# Fitting an antibody to a PadR family regulator

How does an antibody grip a surface that mixes opposite charges, exposed backbone and aromatic rings? Polar groups need partners to replace the water they lose, while rings need close packing. Our target, a PadR family transcriptional regulator from Micrococcales, poses both problems at a site spanning helices, strands and loops. Every structure and binding effect here is computed; none is measured in a laboratory.

Target sequence: MVLGFLPLALRGIGSLRVHIDKDLVAASATPLVLGILADGDLHGYAILKRVGELSQGRMQWTDGMLYPLLHRLERNGWVCAEWGVSDAGRKRKHYALTASGREALVQRQAQWDVVADALRQVWNTLQAPGTAGAWA

Starting antibody Fv: VH: QVQLQQSGAELVRAGSSVKMSCKASGYTFTDAYMNWVKQRPGQGLEWIGYIIPVNGDASYNEKFKGKTTLTVDRSSSTAYMQLRSLTSEDAAVYFCARRPFDYETEPGSYFDSWGQGTTLTVSS VL: DIQMTQTTSSLSASLGDRVTISCRASQDINKFLNWYQQKPDGTVKLLIYYADNLQSGVPSRFSGSGSGTDYSLTISNLEHEDIATYFCQQSDPFSRTFGGGTKLEIK

In silico complex, binder last:
Amino acid sequence: MVLGFLPLALRGIGSLRVHIDKDLVAASATPLVLGILADGDLHGYAILKRVGELSQGRMQWTDGMLYPLLHRLERNGWVCAEWGVSDAGRKRKHYALTASGREALVQRQAQWDVVADALRQVWNTLQAPGTAGAWA
Amino acid sequence: QVQLQQSGAELVRAGSSVKMSCKASGYTFTDAYMNWVKQRPGQGLEWIGYIIPVNGDASYNEKFKGKTTLTVDRSSSTAYMQLRSLTSEDAAVYFCARRPFDYETEPGSYFDSWGQGTTLTVSS
Amino acid sequence: DIQMTQTTSSLSASLGDRVTISCRASQDINKFLNWYQQKPDGTVKLLIYYADNLQSGVPSRFSGSGSGTDYSLTISNLEHEDIATYFCQQSDPFSRTFGGGTKLEIK
Repeated sequence: MVLGFLPLALRGIGSLRVHIDKDLVAASATPLVLGILADGDLHGYAILKRVGELSQGRMQWTDGMLYPLLHRLERNGWVCAEWGVSDAGRKRKHYALTASGREALVQRQAQWDVVADALRQVWNTLQAPGTAGAWA
Repeated sequence: QVQLQQSGAELVRAGSSVKMSCKASGYTFTDAYMNWVKQRPGQGLEWIGYIIPVNGDASYNEKFKGKTTLTVDRSSSTAYMQLRSLTSEDAAVYFCARRPFDYETEPGSYFDSWGQGTTLTVSS
Repeated sequence: DIQMTQTTSSLSASLGDRVTISCRASQDINKFLNWYQQKPDGTVKLLIYYADNLQSGVPSRFSGSGSGTDYSLTISNLEHEDIATYFCQQSDPFSRTFGGGTKLEIK
């Protein structure tokens, strides 16, 4: 049992690079892609670039991860797709968010807010004076 | 074998509404887009829009917004198109047409299967 | 909207002839161009997609070509079953417009 006992102060020290584990990438991939597409229709290469930009290079997605996800989103009806060309003249599939995809994004944002709030409460308890006895 | 079976010819008074159907078979109904196309006599084809059967989301050619409503019944693998406030300009043959999801490397933005068409006549 | 023009609305040819049907787009459509056949009974089928790919089950006497704004459908060795109207259709992403059609008759 790991109780999130990693000291938050150590997490903030220096120039430590945070790598995102596969489980967290998988859990966040859908709302991230839906959110990117809510800002405008994009081809797959542009989505990959946007993920890297938003994470300041800390999330490096591959084609092997992105395209199966986009496929599932199309089968779920959350995105629609058509072939086109990029500015470089290459054939690329273009993806657009559907109305149901926008609804799914809103629901995922709400779920992530619940998770994030719960985690922040636990982590704040780790730093608060007088809470050491609560962990024994 | 993919088949799209459309409902029979309609004769309807101007100002009223009509709803026509397209029953799909030979494939998983939720694994493709369903499109609708209008053909007036002596004129070309006009794309009306599509519906995504898994969730019923529809996208319309701007020209047909307000005129048309696309729906599906997943349990019967049937797509529907309703036209409202009919005028003589709506008298046409209407087709449903499937656009499959394209999982291959070949570009695929085409209608690979068509219904037989439903003729709509509008009377004054 | 992208305008698709088929300047020849009607065309007569003899059995065994080779005919070419032209289609022009108002802008570059990057080979996102399909050809459909509508038989006299009204039935419609796909012949060619992405300018030059032959759909499965379509006879090899049909072929497509073109790029940019200019495309064509060629039918070699015409047969009676080729009596039909032929439509081009652009499918640049999230848009679809059709040409006016070319009616082929065999004299």

Antibody residues are marked heavy or light, and all others belong to the target. Numbering is sequential along each chain. Each trial is compared with the working design, the best so far.

## Trial 1: Tyrosine in place of heavy Ile52, glutamine in place of heavy Asp57

Heavy Ile52 grazes Gly77 and Thr98. Heavy Asp57, also in CDR-H2, hydrogen-bonds to the Thr98 and Ser100 side chains and the backbone of Ala99 and Ser100. Should this variant bind worse than the start?

Prediction: Yes, far worse. No reliable bound arrangement emerges. Added bulk or lost hydrogen bonds could be responsible, but this trial cannot separate the mutations.

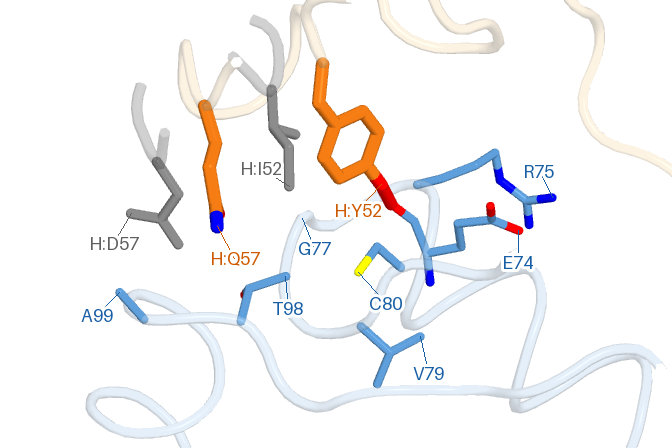
Tyrosine in place of heavy Ile52 and glutamine in place of heavy Asp57 near Gly77, Thr98 and Ala99, with old side chains gray, new ones orange and target residues blue. These views use one predicted model apiece and draw its polar contacts as dashes; only those that persist from model to model count as bonds in the text.

## Trial 2: Glycine in place of light Asp92

Light Asp92, in CDR-L3, just reaches Glu82. Does glycine here raise, lower or preserve binding?

Prediction: It raises it, and the mutation joins the working design. Glycine only brushes Glu82 and Trp83, but new packing appears elsewhere: heavy Ser109 against Glu82, light Phe32 against Lys91, and light Phe94 against Ala81. Removing a negative charge beside Glu82 may ease repulsion and let the loops settle closer.

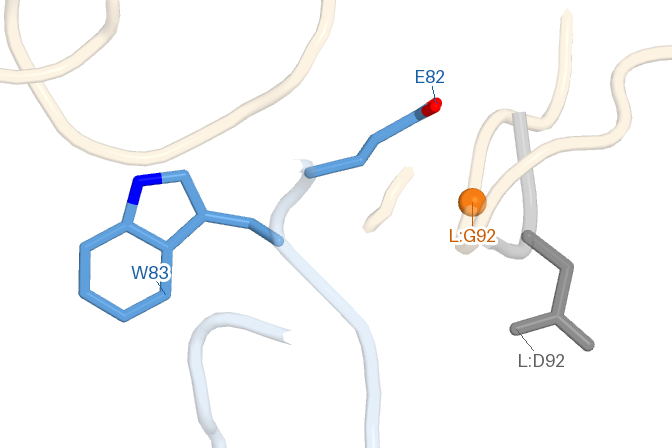
Glycine in place of light Asp92, beside Glu82 and Trp83.

## Trial 3: Methionine in place of heavy Tyr33

Heavy Tyr33, in CDR-H1, rests against Glu74 and Cys80 and hydrogen-bonds to Glu74 and the Ala81 backbone. If we introduce methionine, does binding go down?

Prediction: Yes, sharply, and the antibody cannot be placed with confidence. Methionine has neither a rigid ring nor a hydroxyl, so it probably cannot combine packing and hydrogen bonding as tyrosine does.

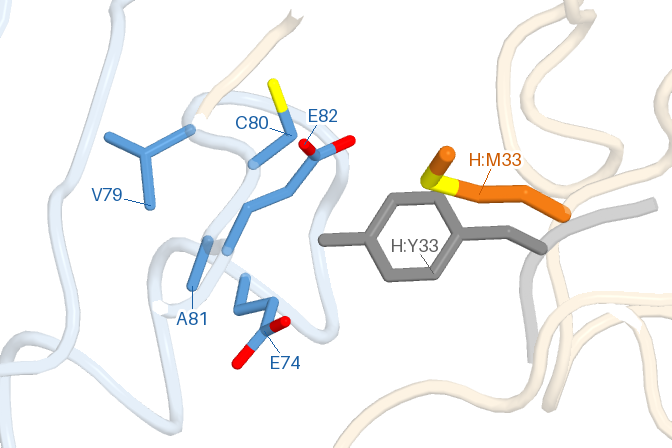
Methionine in place of heavy Tyr33, near Glu74, Cys80 and Ala81.

## Trial 4: Serine in place of heavy Asp57

Heavy Asp57 bonds to Thr98, Ala99 and Ser100, where a target loop enters a helix. Should the serine variant bind worse than the working design?

Prediction: Yes, much worse, with no dependable pose. A carboxylate suits the exposed backbone NH groups at the start of a helix. Serine, though polar, is short and neutral, and likely cannot sustain that network.

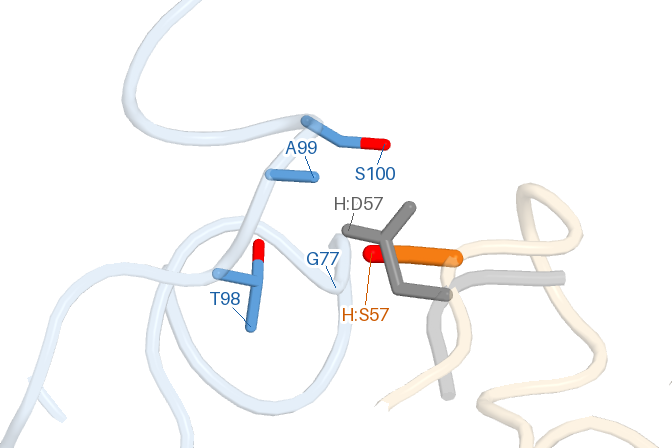
Serine in place of heavy Asp57, near Thr98, Ala99 and Ser100.

## Trial 5: Leucine in place of heavy Phe101, valine in place of light Ser91

Heavy Phe101, in CDR-H3, lies against the helical Glu74 and Arg75. Light Ser91, in CDR-L3, skims Glu82 and Trp83. Does this pair of mutations raise, lower or preserve binding?

Prediction: It lowers it greatly. Leucine keeps only Glu74, and valine finds no lasting contact. Heavy Ile52 gains packing against Thr98, but heavy Tyr33 loses its hold on Glu74 and Ala81. The phenyl ring may brace this region, although either mutation could cause the loss.

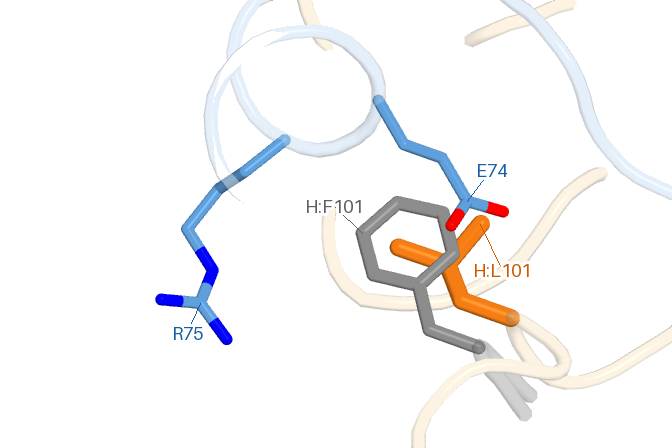
Leucine in place of heavy Phe101, beside Glu74 and Arg75.

## Trial 6: Phenylalanine in place of heavy Asp57

Besides making hydrogen bonds, heavy Asp57 presses against Ser100. If we introduce phenylalanine, does binding go down?

Prediction: Yes, steeply. No convincing complex emerges. A nonpolar ring cannot replace those hydrogen bonds and may also crowd the helix.

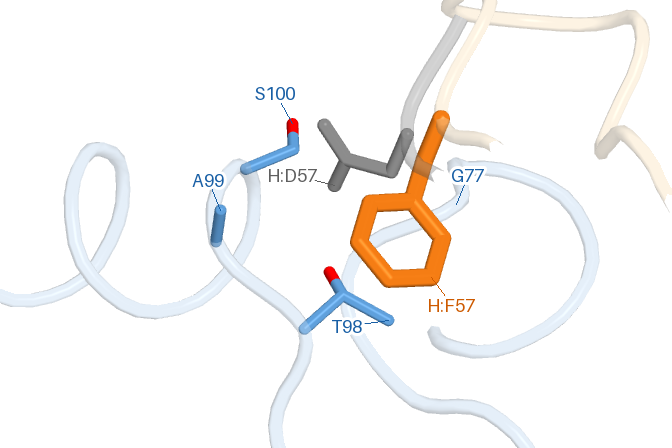
Phenylalanine in place of heavy Asp57, near Gly77 and Thr98 through Ser100.

## Trial 7: Alanine in place of heavy Asp57

Alanine presents a methyl group where heavy Asp57 meets Thr98, Ala99 and Ser100. Should this variant bind worse?

Prediction: Yes, far worse, again without a trustworthy pose. Alanine is too small for crowding to be likely, which points to the missing carboxylate.

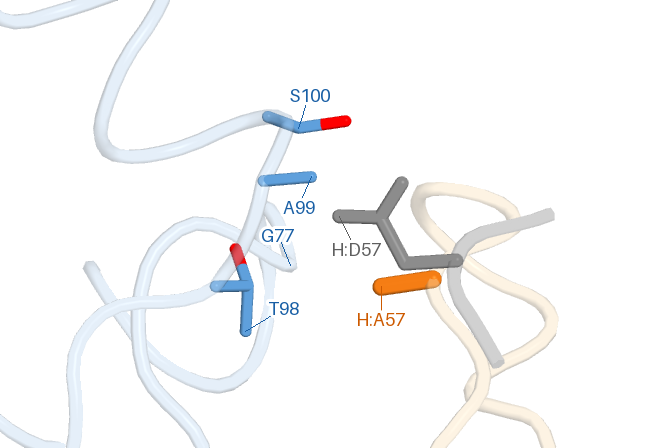
Alanine in place of heavy Asp57, laid onto the earlier design's pose near Thr98, Ala99 and Ser100.

## Trial 8: Serine in place of heavy Asn55, histidine in place of light Ser91

Heavy Asn55, in CDR-H2, touches and hydrogen-bonds to Ser100 and the Gly77 backbone. Light Ser91 makes glancing contact with Glu82 and Trp83. Do these mutations raise, lower or preserve binding?

Prediction: They raise it, and both enter the working design. Heavy Ser55 stays against Gly77 but gives up the hydrogen bonds, while light His91 now packs against Trp83. Elsewhere, heavy Tyr103 loses its packing with His71, and heavy Pro107 with Lys91. Histidine's ring contact may outweigh these losses, but neither mutation is tested alone.

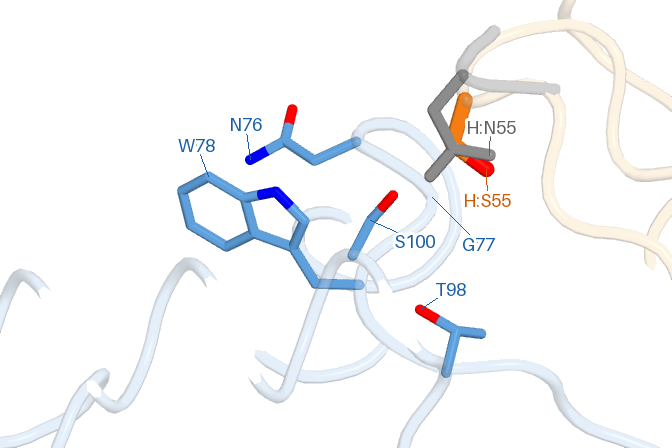
Serine in place of heavy Asn55, near Asn76, Gly77 and Ser100.

## Trial 9: Tryptophan in place of heavy Asp57, arginine in place of light Tyr50

Heavy Asp57 now nestles against Thr98, Ala99 and Ser100, hydrogen-bonding to the first and last. Light Tyr50, in CDR-L2, touches and hydrogen-bonds to Lys91. If we introduce both mutations, does binding go down?

Prediction: Yes, a long way, leaving the pose uncertain. Losing the aspartate could suffice, judging from the single mutations. Arginine may also repel Lys91, but its share is unknown.

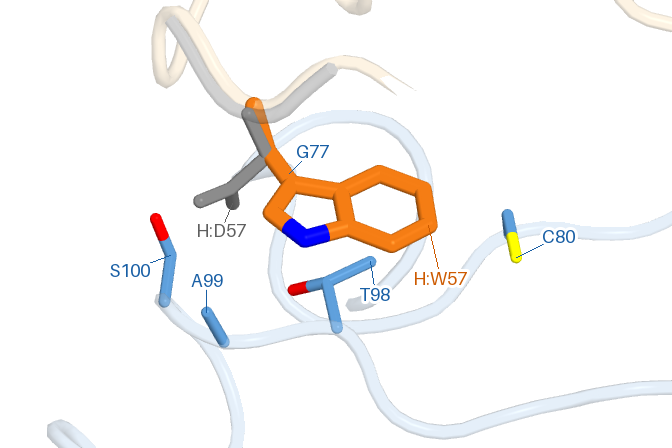
Tryptophan in place of heavy Asp57, near Cys80, Thr98, Ala99 and Ser100.

## Trial 10: Glutamate in place of heavy Asp31

Heavy Asp31, in CDR-H1, forms a salt bridge with Arg75 in the starting complex but has no stable contact in the working design. Should the glutamate variant bind worse?

Prediction: No, it should bind better, and the mutation is carried forward. Glutamate just reaches Arg75. Its extra methylene may bring the opposite charges closer, though so faint a contact does not fully explain the gain.

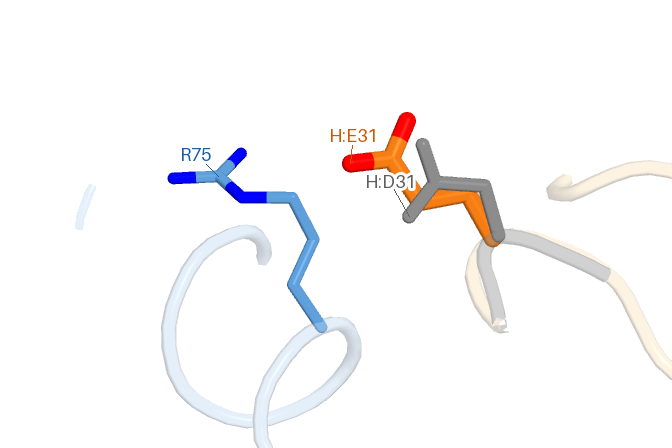
Glutamate in place of heavy Asp31, near Arg75.

## Trial 11: Lysine in place of heavy Thr105

Heavy Thr105, in CDR-H3, brushes Trp83. Does lysine raise, lower or preserve binding?

Prediction: It roughly preserves it, and the working design keeps threonine. Lysine finds no regular partner and may simply extend into solvent.

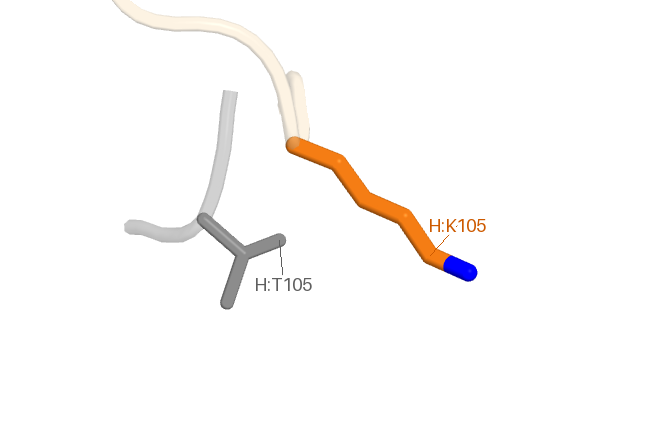
Lysine in place of heavy Thr105, with no target residue close enough to draw.

## Trial 12: Asparagine in place of light Phe32

Light Phe32, in CDR-L1, covers Trp83, Gly84, Val85 and Lys91 on the target's strands. If we introduce asparagine, does binding go down?

Prediction: Yes, it drops heavily. Asparagine hydrogen-bonds to Lys91, and heavy Pro107 regains packing there, but the ring's contacts vanish. An added polar bond apparently cannot repay the loss of that broad surface.

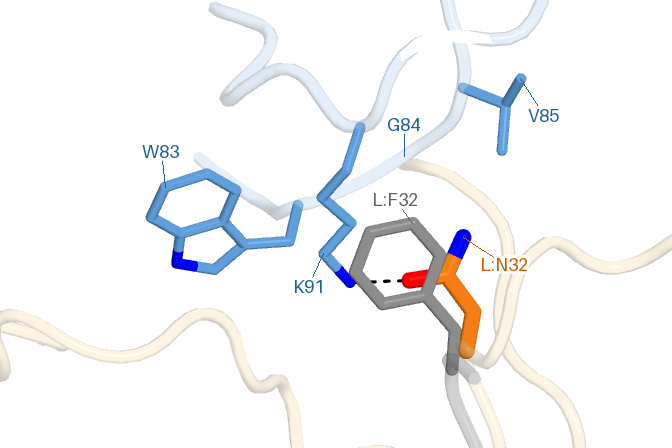
Asparagine in place of light Phe32, near Trp83, Gly84, Val85 and Lys91.

## Trial 13: Tyrosine in place of heavy Arg99

Heavy Arg99, in CDR-H3, hydrogen-bonds to the Ala81 backbone and lies along Glu82. Should the tyrosine variant bind worse?

Prediction: Yes, much worse. Tyrosine only grazes those two residues. The likely costs are the backbone bond and the positive charge beside Glu82.

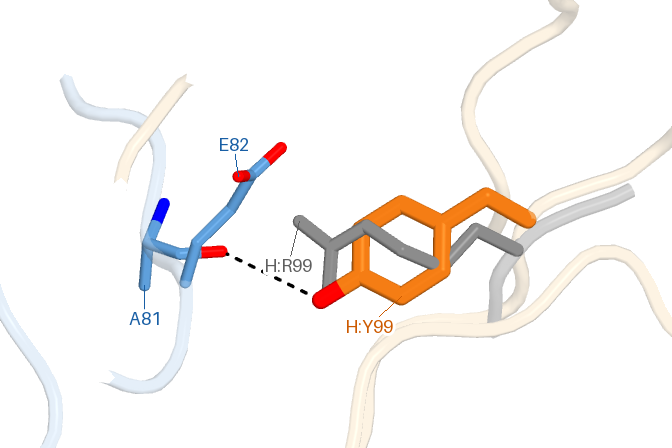
Tyrosine in place of heavy Arg99, beside Ala81 and Glu82.

## Trial 14: Arginine in place of heavy Asp57, aspartate in place of heavy Gly108

Heavy Asp57 holds Thr98 through Ser100, while heavy Gly108, in CDR-H3, skims Trp83. Do these mutations raise, lower or preserve binding?

Prediction: They lower it severely, and no pose is reliable. Removing the carboxylate at heavy position 57 is probably enough, so we cannot judge heavy Asp108 separately.

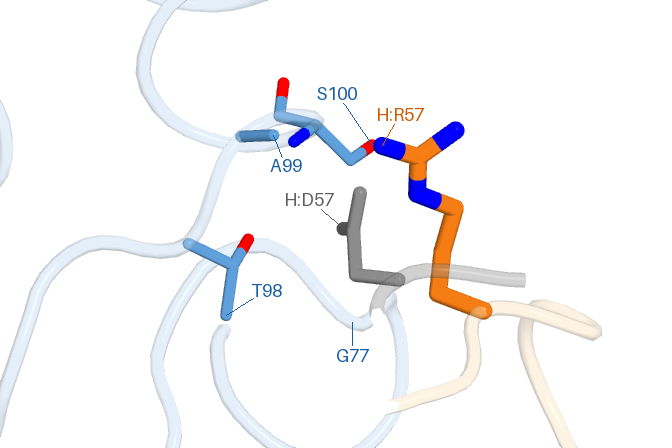
Arginine in place of heavy Asp57, near Gly77, Thr98, Ala99 and Ser100.

## The resulting design

The best design comes from trial 10, and its predicted binding is far better than that of the start, with a confidently modelled interface. It carries glutamate in place of heavy Asp31, serine in place of heavy Asn55, histidine in place of light Ser91 and glycine in place of light Asp92.

Final antibody Fv: VH: QVQLQQSGAELVRAGSSVKMSCKASGYTFTEAYMNWVKQRPGQGLEWIGYIIPVSGDASYNEKFKGKTTLTVDRSSSTAYMQLRSLTSEDAAVYFCARRPFDYETEPGSYFDSWGQGTTLTVSS VL: DIQMTQTTSSLSASLGDRVTISCRASQDINKFLNWYQQKPDGTVKLLIYYADNLQSGVPSRFSGSGSGTDYSLTISNLEHEDIATYFCQQHGPFSRTFGGGTKLEIK

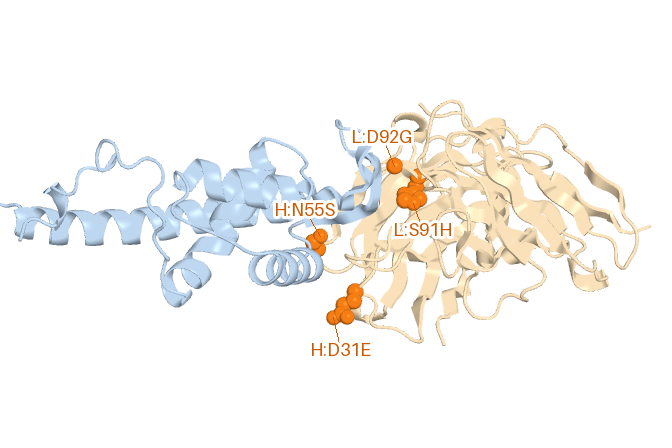
The whole final complex, with the target pale blue, the antibody pale orange and side chains that differ from the start as orange spheres.

## What does this target want?

The predictions favor three polar anchors: heavy Asp57 at the helix beginning after Thr98, heavy Tyr33 bridging Glu74 and Ala81, and heavy Arg99 beside Ala81 and Glu82. Every variant lacking that aspartate fares far worse, whether its replacement is small, polar, aromatic or positive.

They also favor a broad ring at light position 32, over Trp83 and its neighbors. Heavy Phe101, heavy Ser55 and light His91 look suitable too, though that evidence comes from paired mutations. At the margins, they prefer glycine to aspartate at light position 92 and the longer acid at heavy position 31, while heavy position 105 tolerates lysine.

For predicted binding, then, avoid trading the anchors' hydrogen bonds for bulk, stripping rings from well-packed surfaces, or restoring the light chain's acid beside Glu82.